Student: The target is the C-terminal domain of a probable glutathione S-transferase from Coccidioides immitis: NPVARAHVRTICNIIACDVQPVTNLKIQKKVKALDGDPTVWSRDLATQGFGAVEKLLELSAGRFCVGDEITLADVCLVPAVWAAERVGMDLARFPITKRVFEEMLKEEAVQKAHWQKQEDTPE

The starting design is a 75-residue minibinder: MTKEQKQEVFKAILDFIEGALRLLMGLLSKEKLKEALEEAREILLEFADEMDGDEDDVDDLYNKILDEIEDDDDN

Computed backbone of the complex, before any changes:
């Protein structure tokens, strides 16, 4: 379904392009070094990105981001929400995003990936 | 942005998409994983163009994940 493929691709692009600064600790440290507030900067970008994602989800979402099957969009969403919550983004503002995120948290593979990032990531 | 900064951003994007693909490996069938891998490749090539990133890095990730998908089937 080309419309579904387009939704998946657009959601992934917004997350990777608009949310990427929130998940990149090196960029956050540079903002702090330039006397900026890295938490506010990251929160604002995440909020803007998830605002766009929420609008797309109004059109595409079923059980997951696009219909009822897990796609790349869903698995991009999970780490992006984790990063956004760390900087204080209010997920309750984005109810469809929140619902899909919580549905994804039920998956054992998602839970395992969170544990692995805490133990296996070299710094 | 300097070239070094663009390379750092592109590398972070590669790491992010790799993490997403590895989550999918626990969630999707082999056929759907390959479809998602093709979507990820297209996204990464767009970012490589935007960030002056090395397309060989995209190919390396693509082939690494593809090999893992096919290895899981062959054991």
């Amino acid at each position: 379904n080309p419309v579904a493929r387009a939704h998946v691709r657009t959601i992934c692009n917004i997350i990777a392009c608009d949310v990427q600064p929130v998940t990149n600790l090196k960029i956050q440290k540079k903002v702090k070094a330039l006397d900026g507030d890295p938490t506010v900067w990251s929160r604002d970008l995440a909020t803007q990105g998830f605002g766009a994602v929420e609008k797309l989800l109004e059109l595409s979402a079923g059980r997951f981001c696009v219909g009822d099957e897990i796609t790349l969009a869903d698995v991009c969403l999970v780490p992006a929400v984790w990063a956004a919550e760390r900087v204080g983004m209010d997920l309750a503002r984005f109810p469809i995003t929140k619902r899909v995120f919580e549905e994804m948290l039920k998956e054992e593979a998602v839970q395992k990936a969170h544990w692995q990032k805490q133990e296996d990531t070299p710094e | 942005m300097t070239k070094e900064q663009k390379q750092e951003v592109f590398k972070a994007i590669l790491d992010f998409i790799e993490g997403a693909l590895r989550l999918l490996m626990g969630l999707l069938s082999k056929e759907k994983l390959k479809e998602a891998l093709e979507e990820a490749r297209e996204i990464l090539l767009e970012f490589a163009d935007e960030m002056d990133g090395d397309e060989d890095d995209v190919d390396d990730l693509y082939n690494k994940i593809l090999d893992e998908i096919e290895d899981d089937d062959d054991n």

What does the site look like?

Tutor: It is mostly helical. Binder helix 1 lays F16, A20, L23, L24 and L27 across a largely nonpolar target surface that includes I15, A16, L72, V75, C76, P79 and A109. On binder helix 2, E39 and E42 reach the target's R5 and R9 patch, while F47 rests against target A16 and C17. All the structures and binding outcomes here are computed predictions rather than measurements.

Student: Does E8A sacrifice binding strength?

Tutor: No, predicted strength is preserved. Binder E8, on helix 1, forms a salt bridge with target K26, whereas alanine has no lasting contact. Binder Q5 and V9 pick up target I27 and Q20, which may compensate. The starting design remains the parent sequence, on which the next candidate is built.

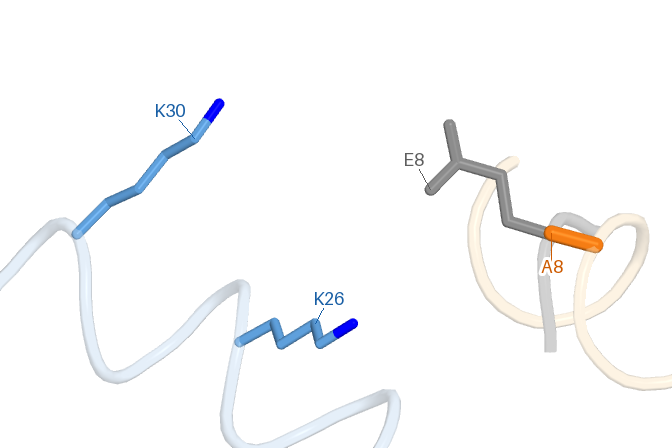
E8A beside target K26 and K30, with the old side chain gray, the new one orange and target residues blue. Dashes in these pictures mark polar contacts in a single prediction; some don't hold up in repeat predictions, and the text doesn't count them.

Student: Verdict on G26M/L27Y/E39Q?

Tutor: Neutral, as modelled. In the parent sequence, G26 grazes target A109, L27 lies against target E107 and A109, and E39 pairs with target R5. This candidate cannot be placed reliably on the target, so contacts don't explain the tie. It is not carried forward.

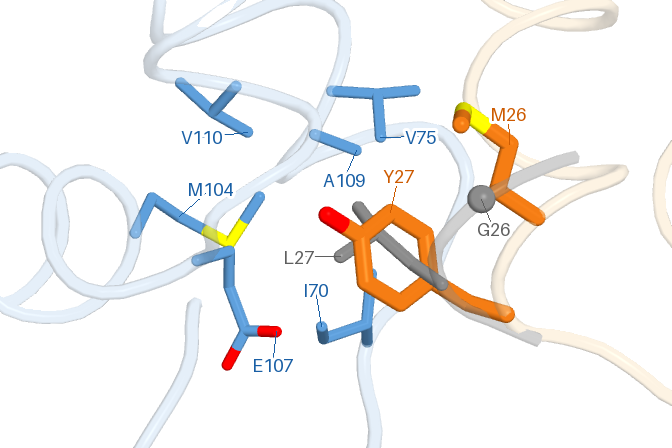
L27Y and G26M with target I70, V75, E107, A109 and V110.

Student: Is A20Y/F47N a gain-of-affinity pair?

Tutor: No, it reduces predicted affinity. Binder A20 sits against target V75, and F47 against target A16 and C17; after the change, no dependable binding arrangement emerges. Tyrosine may be too bulky at position 20, but the two effects can't be separated.

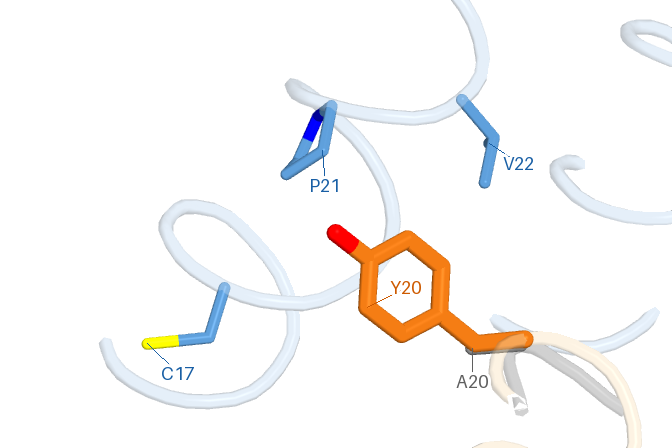
A20Y, with the old binder overlaid on the new pose, near target C17, P21 and V22.

Student: If we make E39D, do we lose affinity?

Tutor: No, we are predicted to gain it. Glutamate at this helix 2 position pairs with target R5 alone. Aspartate forms salt bridges with both R5 and R9 and nestles against R9. The same charge on a shorter side chain seems better placed between the arginines. E39D enters the parent sequence.

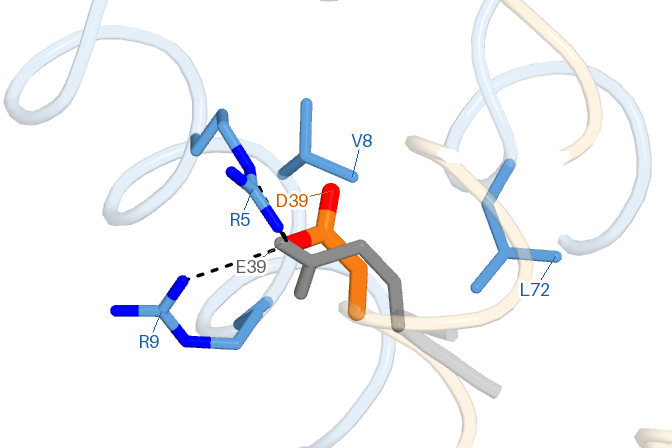
E39D with target R5, V8, R9 and L72.

Student: Does F16L sacrifice binding strength?

Tutor: Yes, a great deal of predicted strength. The ring of binder F16 contacts target I15, A16, Q20, C76 and P79, and with leucine the binder's placement becomes uncertain. Leucine is also hydrophobic, so the site probably needs the broad, flat shape of the ring.

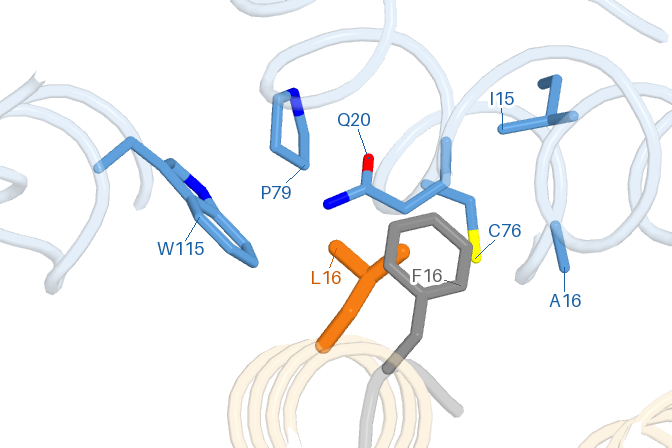
F16L among target I15, A16, Q20, C76 and P79.

Student: Verdict on A36G?

Tutor: Beneficial, by prediction. Either residue at this helix 2 position only brushes target L72. Elsewhere, binder A20 gains target C76 and binder L27 gains target I70 and V110, though binder E8 loses a salt bridge to target K30. Glycine usually destabilizes helices, but removing the methyl may let the binder settle closer. A36G is kept.

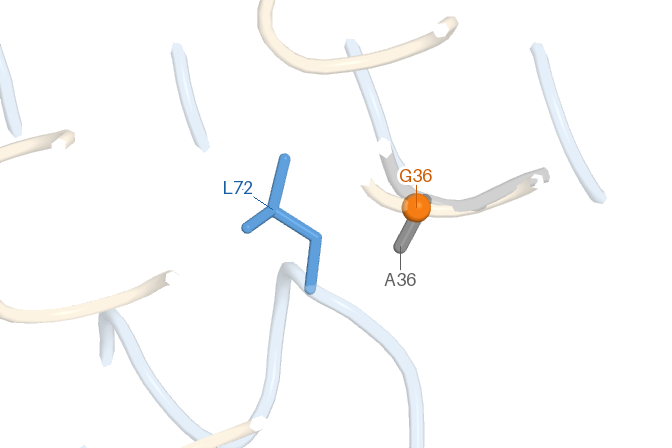
A36G next to target L72.

Student: Is F16M a gain-of-affinity substitution?

Tutor: No, computed affinity drops sharply. Methionine keeps target A16 and Q20 but gives up I15, C76 and P79, and binder A20 and L27 lose target C76 and V110. As with leucine, a nonaromatic side chain apparently cannot fill the space as the ring does.

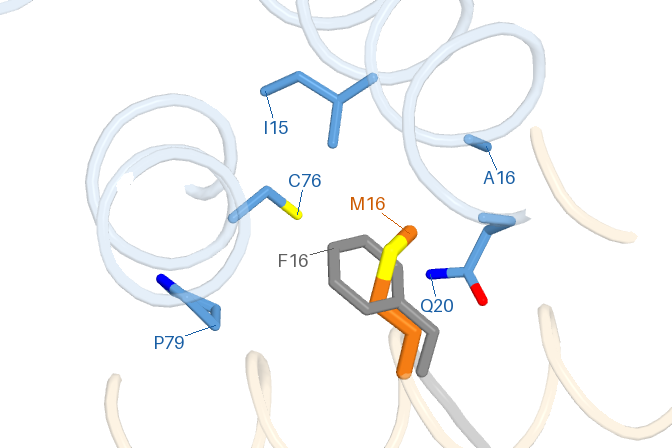
F16M with target I15, A16, Q20, C76 and P79.

Student: If we make M1R/D39W, do we lose affinity?

Tutor: Yes, predicted affinity falls steeply. Binder position 1 has no stable contact either way. At 39, the salt bridges to target R5 and R9 vanish, tryptophan lies against target R5, V8, T71 and L72, and the binder docks differently. Losing the charge pairing is the likelier cause, though it isn't isolated.

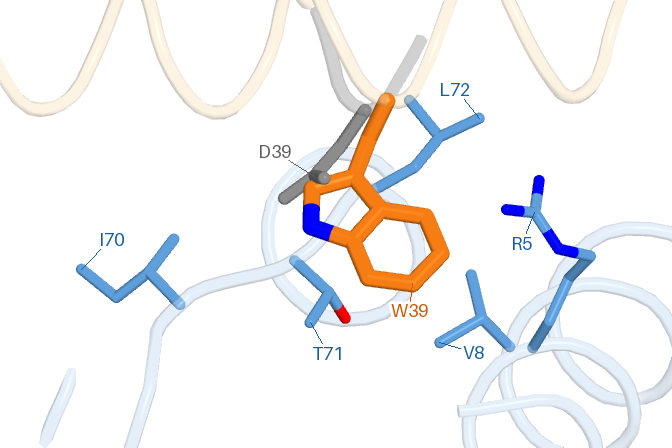
D39W, with the old binder overlaid on the new pose, near target R5, V8, T71 and L72.

Student: Does A20T sacrifice binding strength?

Tutor: Yes, the modelled loss is large. Binder A20 fits against target V75 and C76. Threonine also reaches target L72, but binder L27 loses target I70 and V110, and binder E35 its salt bridge to target R5. A branched, partly polar side chain in this tight nonpolar spot may push the binder out of position.

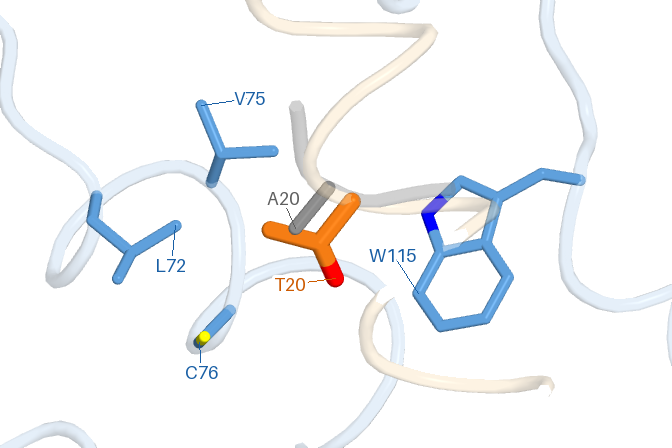
A20T with target L72, V75, C76 and W115.

Student: Verdict on Q5E/V9I/I13R?

Tutor: Beneficial, in the prediction. All lie on helix 1, where positions 5 and 9 make no persistent contact before or after. Binder I13 only skims target A16, while arginine rests against target C17. Its longer reach is a plausible explanation, but the gain belongs to the set, and all three join the parent sequence.

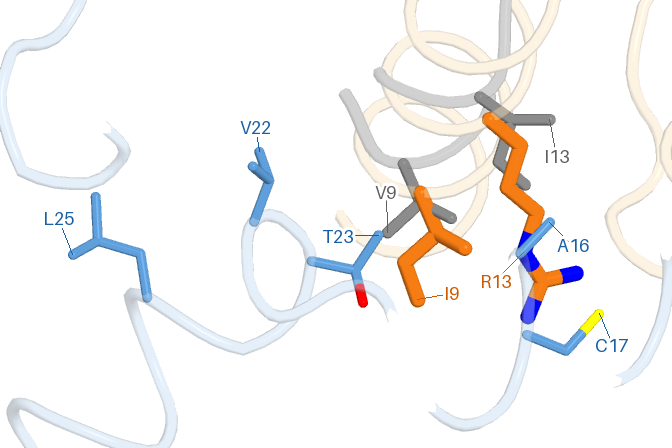
I13R and V9I with target A16, C17, V22, T23 and L25.

Student: Is A20V/G26M a gain-of-affinity pair?

Tutor: No, it lowers expected affinity. Methionine at 26, like glycine, scarcely meets target A109. Valine at 20 adds target L72 to V75 and C76, while binder L21 loses L72 and binder F47 loses target N13 and A16. The substitutions come together, but alongside threonine and tyrosine, valine suggests that position 20 has little spare room even for a nonpolar group.

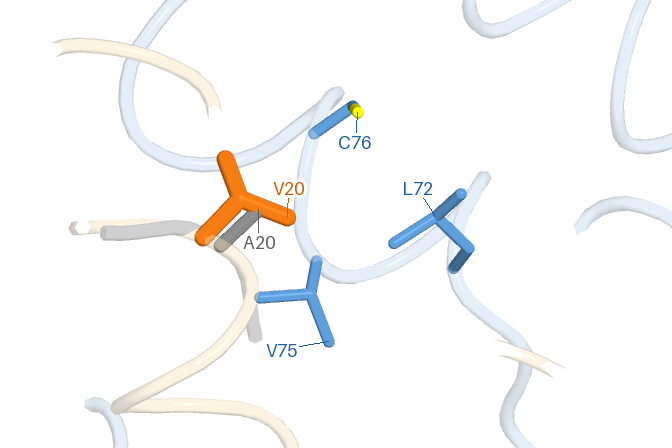
A20V against target L72, V75 and C76.

Student: If we make I17M/E35W/D39W, do we lose affinity?

Tutor: Yes, modelled affinity falls a long way. Binder I17 has only marginal contact with target C76, but E35 pairs with target R5, and D39 with target R5 and R9. The candidate has no trustworthy pose. Replacing both acids with bulky rings probably leaves the arginines poorly matched, although no single substitution can be blamed.

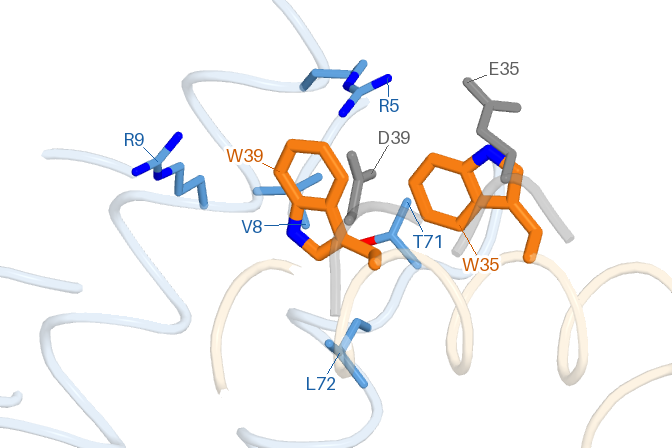
D39W and E35W with target R5, V8, R9, T71 and L72.

Student: Does L28Q/F47Q sacrifice binding strength?

Tutor: No, predicted strength improves slightly. In the loop after helix 1, Q28 keeps leucine's contact with target I70 and adds a hydrogen bond to its backbone. On helix 2, Q47 gives up target A16, keeps C17 and hydrogen-bonds to N13. Binder R13 also gains a hydrogen bond to the backbone of target C17. Amides seem to suit these spots, where polar partners are within reach, and both are carried forward.

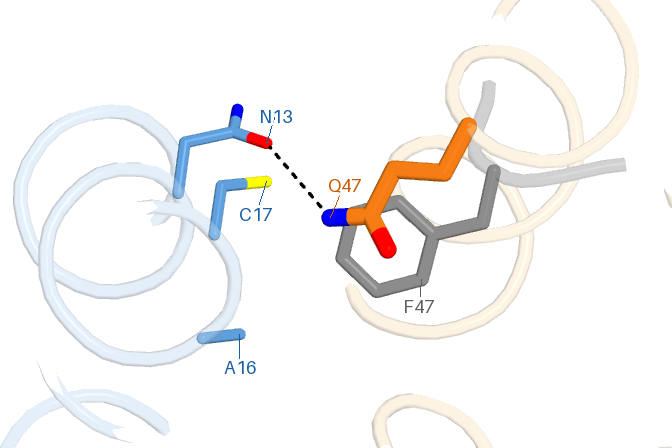
F47Q with target N13, A16 and C17.

Student: Verdict on I9L?

Tutor: Neutral, as computed. On helix 1, leucine settles against target I27, which isoleucine hardly reaches. However, binder R13 and Q47 lose their hydrogen bonds to the target, so gains and losses may cancel. The parent sequence keeps I9.

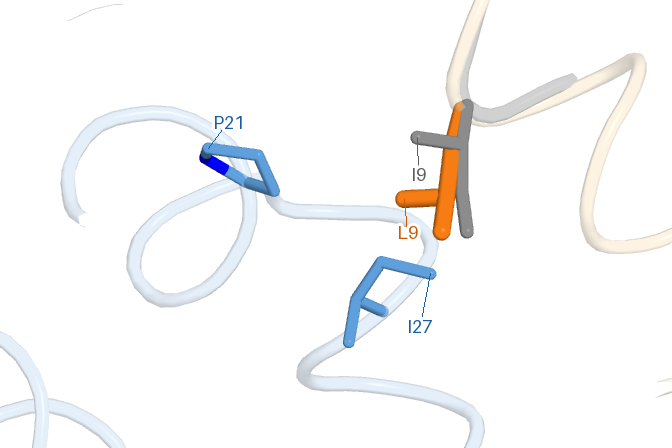
I9L near target P21 and I27.

Student: Is L61F a gain-of-affinity substitution?

Tutor: No, predicted affinity is essentially unchanged. Position 61 is on binder helix 3, where neither side chain engages the target. Binder L24 loses its contact with target T71 at no evident cost. L61 stays.

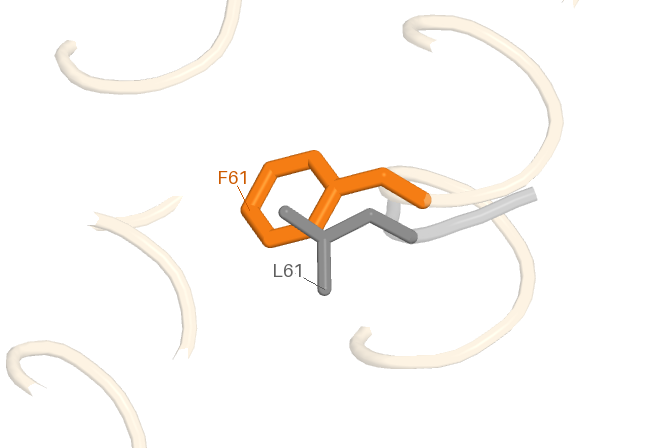
L61F, with no target residue close enough to show.

Student: If we make L33V, do we lose affinity?

Tutor: No, affinity is expected to hold. Although position 33 is on helix 2, neither leucine nor valine makes sustained contact with the target, which probably explains the tolerance. The parent sequence is unchanged.

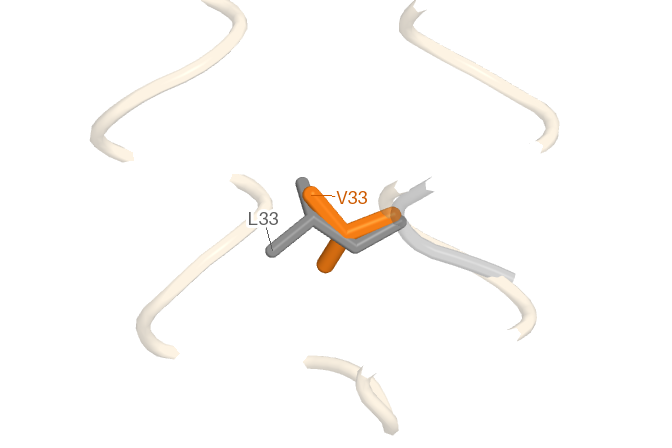
L33V, with no target residue near enough to appear.

Student: Does I17F/L66I sacrifice binding strength?

Tutor: No, modelled strength is preserved. Binder I17 lightly touches target A16 and C76, while phenylalanine contacts both more fully, along with C12 and L72. Position 66, on helix 3, stays out of the interface. The extra packing brings no clear benefit, perhaps because binder Q47 loses its hydrogen bond to target N13. Neither substitution is kept.

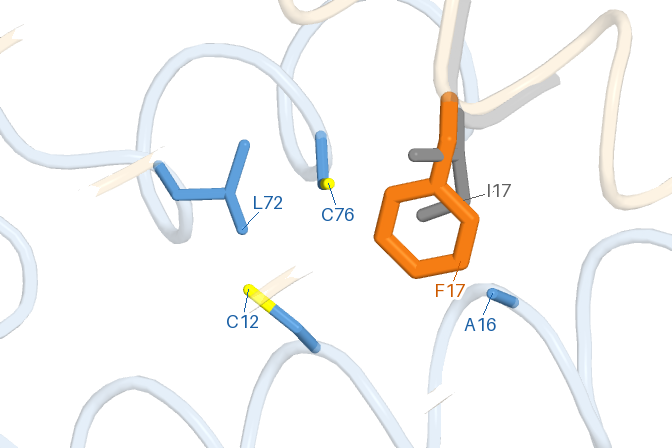
I17F with target C12, A16, L72 and C76.

Student: Which design comes out best overall?

Tutor: The one carrying Q5E/V9I/I13R/L28Q/A36G/E39D/F47Q. It has a confidently modelled interface and is predicted to bind far better than the start: MTKEEKQEIFKARLDFIEGALRLLMGLQSKEKLKEGLEDAREILLEQADEMDGDEDDVDDLYNKILDEIEDDDDN

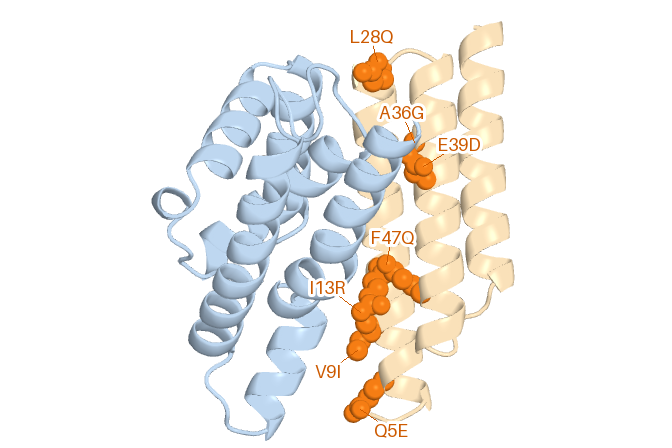
The final complex, with the target pale blue, the binder pale orange and side chains that differ from the start as orange spheres.

Student: So what does this target want from a binder?

Tutor: The predictions favor a closely fitted nonpolar face on helix 1. That means phenylalanine at 16, against target I15, A16, Q20, C76 and P79, and a small alanine at 20, against target V75 and C76. Binder leucines 21, 23, 24 and 27 extend this face over target I70, L72, V75, A109 and V110.

On helix 2, they favor acids facing target R5 and R9, particularly aspartate at 39, flanked by binder E35 and E42. Glycine does better than alanine at 36, and binder K32 pairs with target E69. Around this core, binder R13, Q28 and Q47 supply hydrogen bonds, though their benefit appears only in combined substitutions.

The predictions argue against leucine or methionine at 16, larger side chains at 20, and tryptophan in place of the acids facing the arginines. Extra packing at 9 or 17, and the substitutions away from the interface at 33, 61 and 66, bring no clear predicted gain.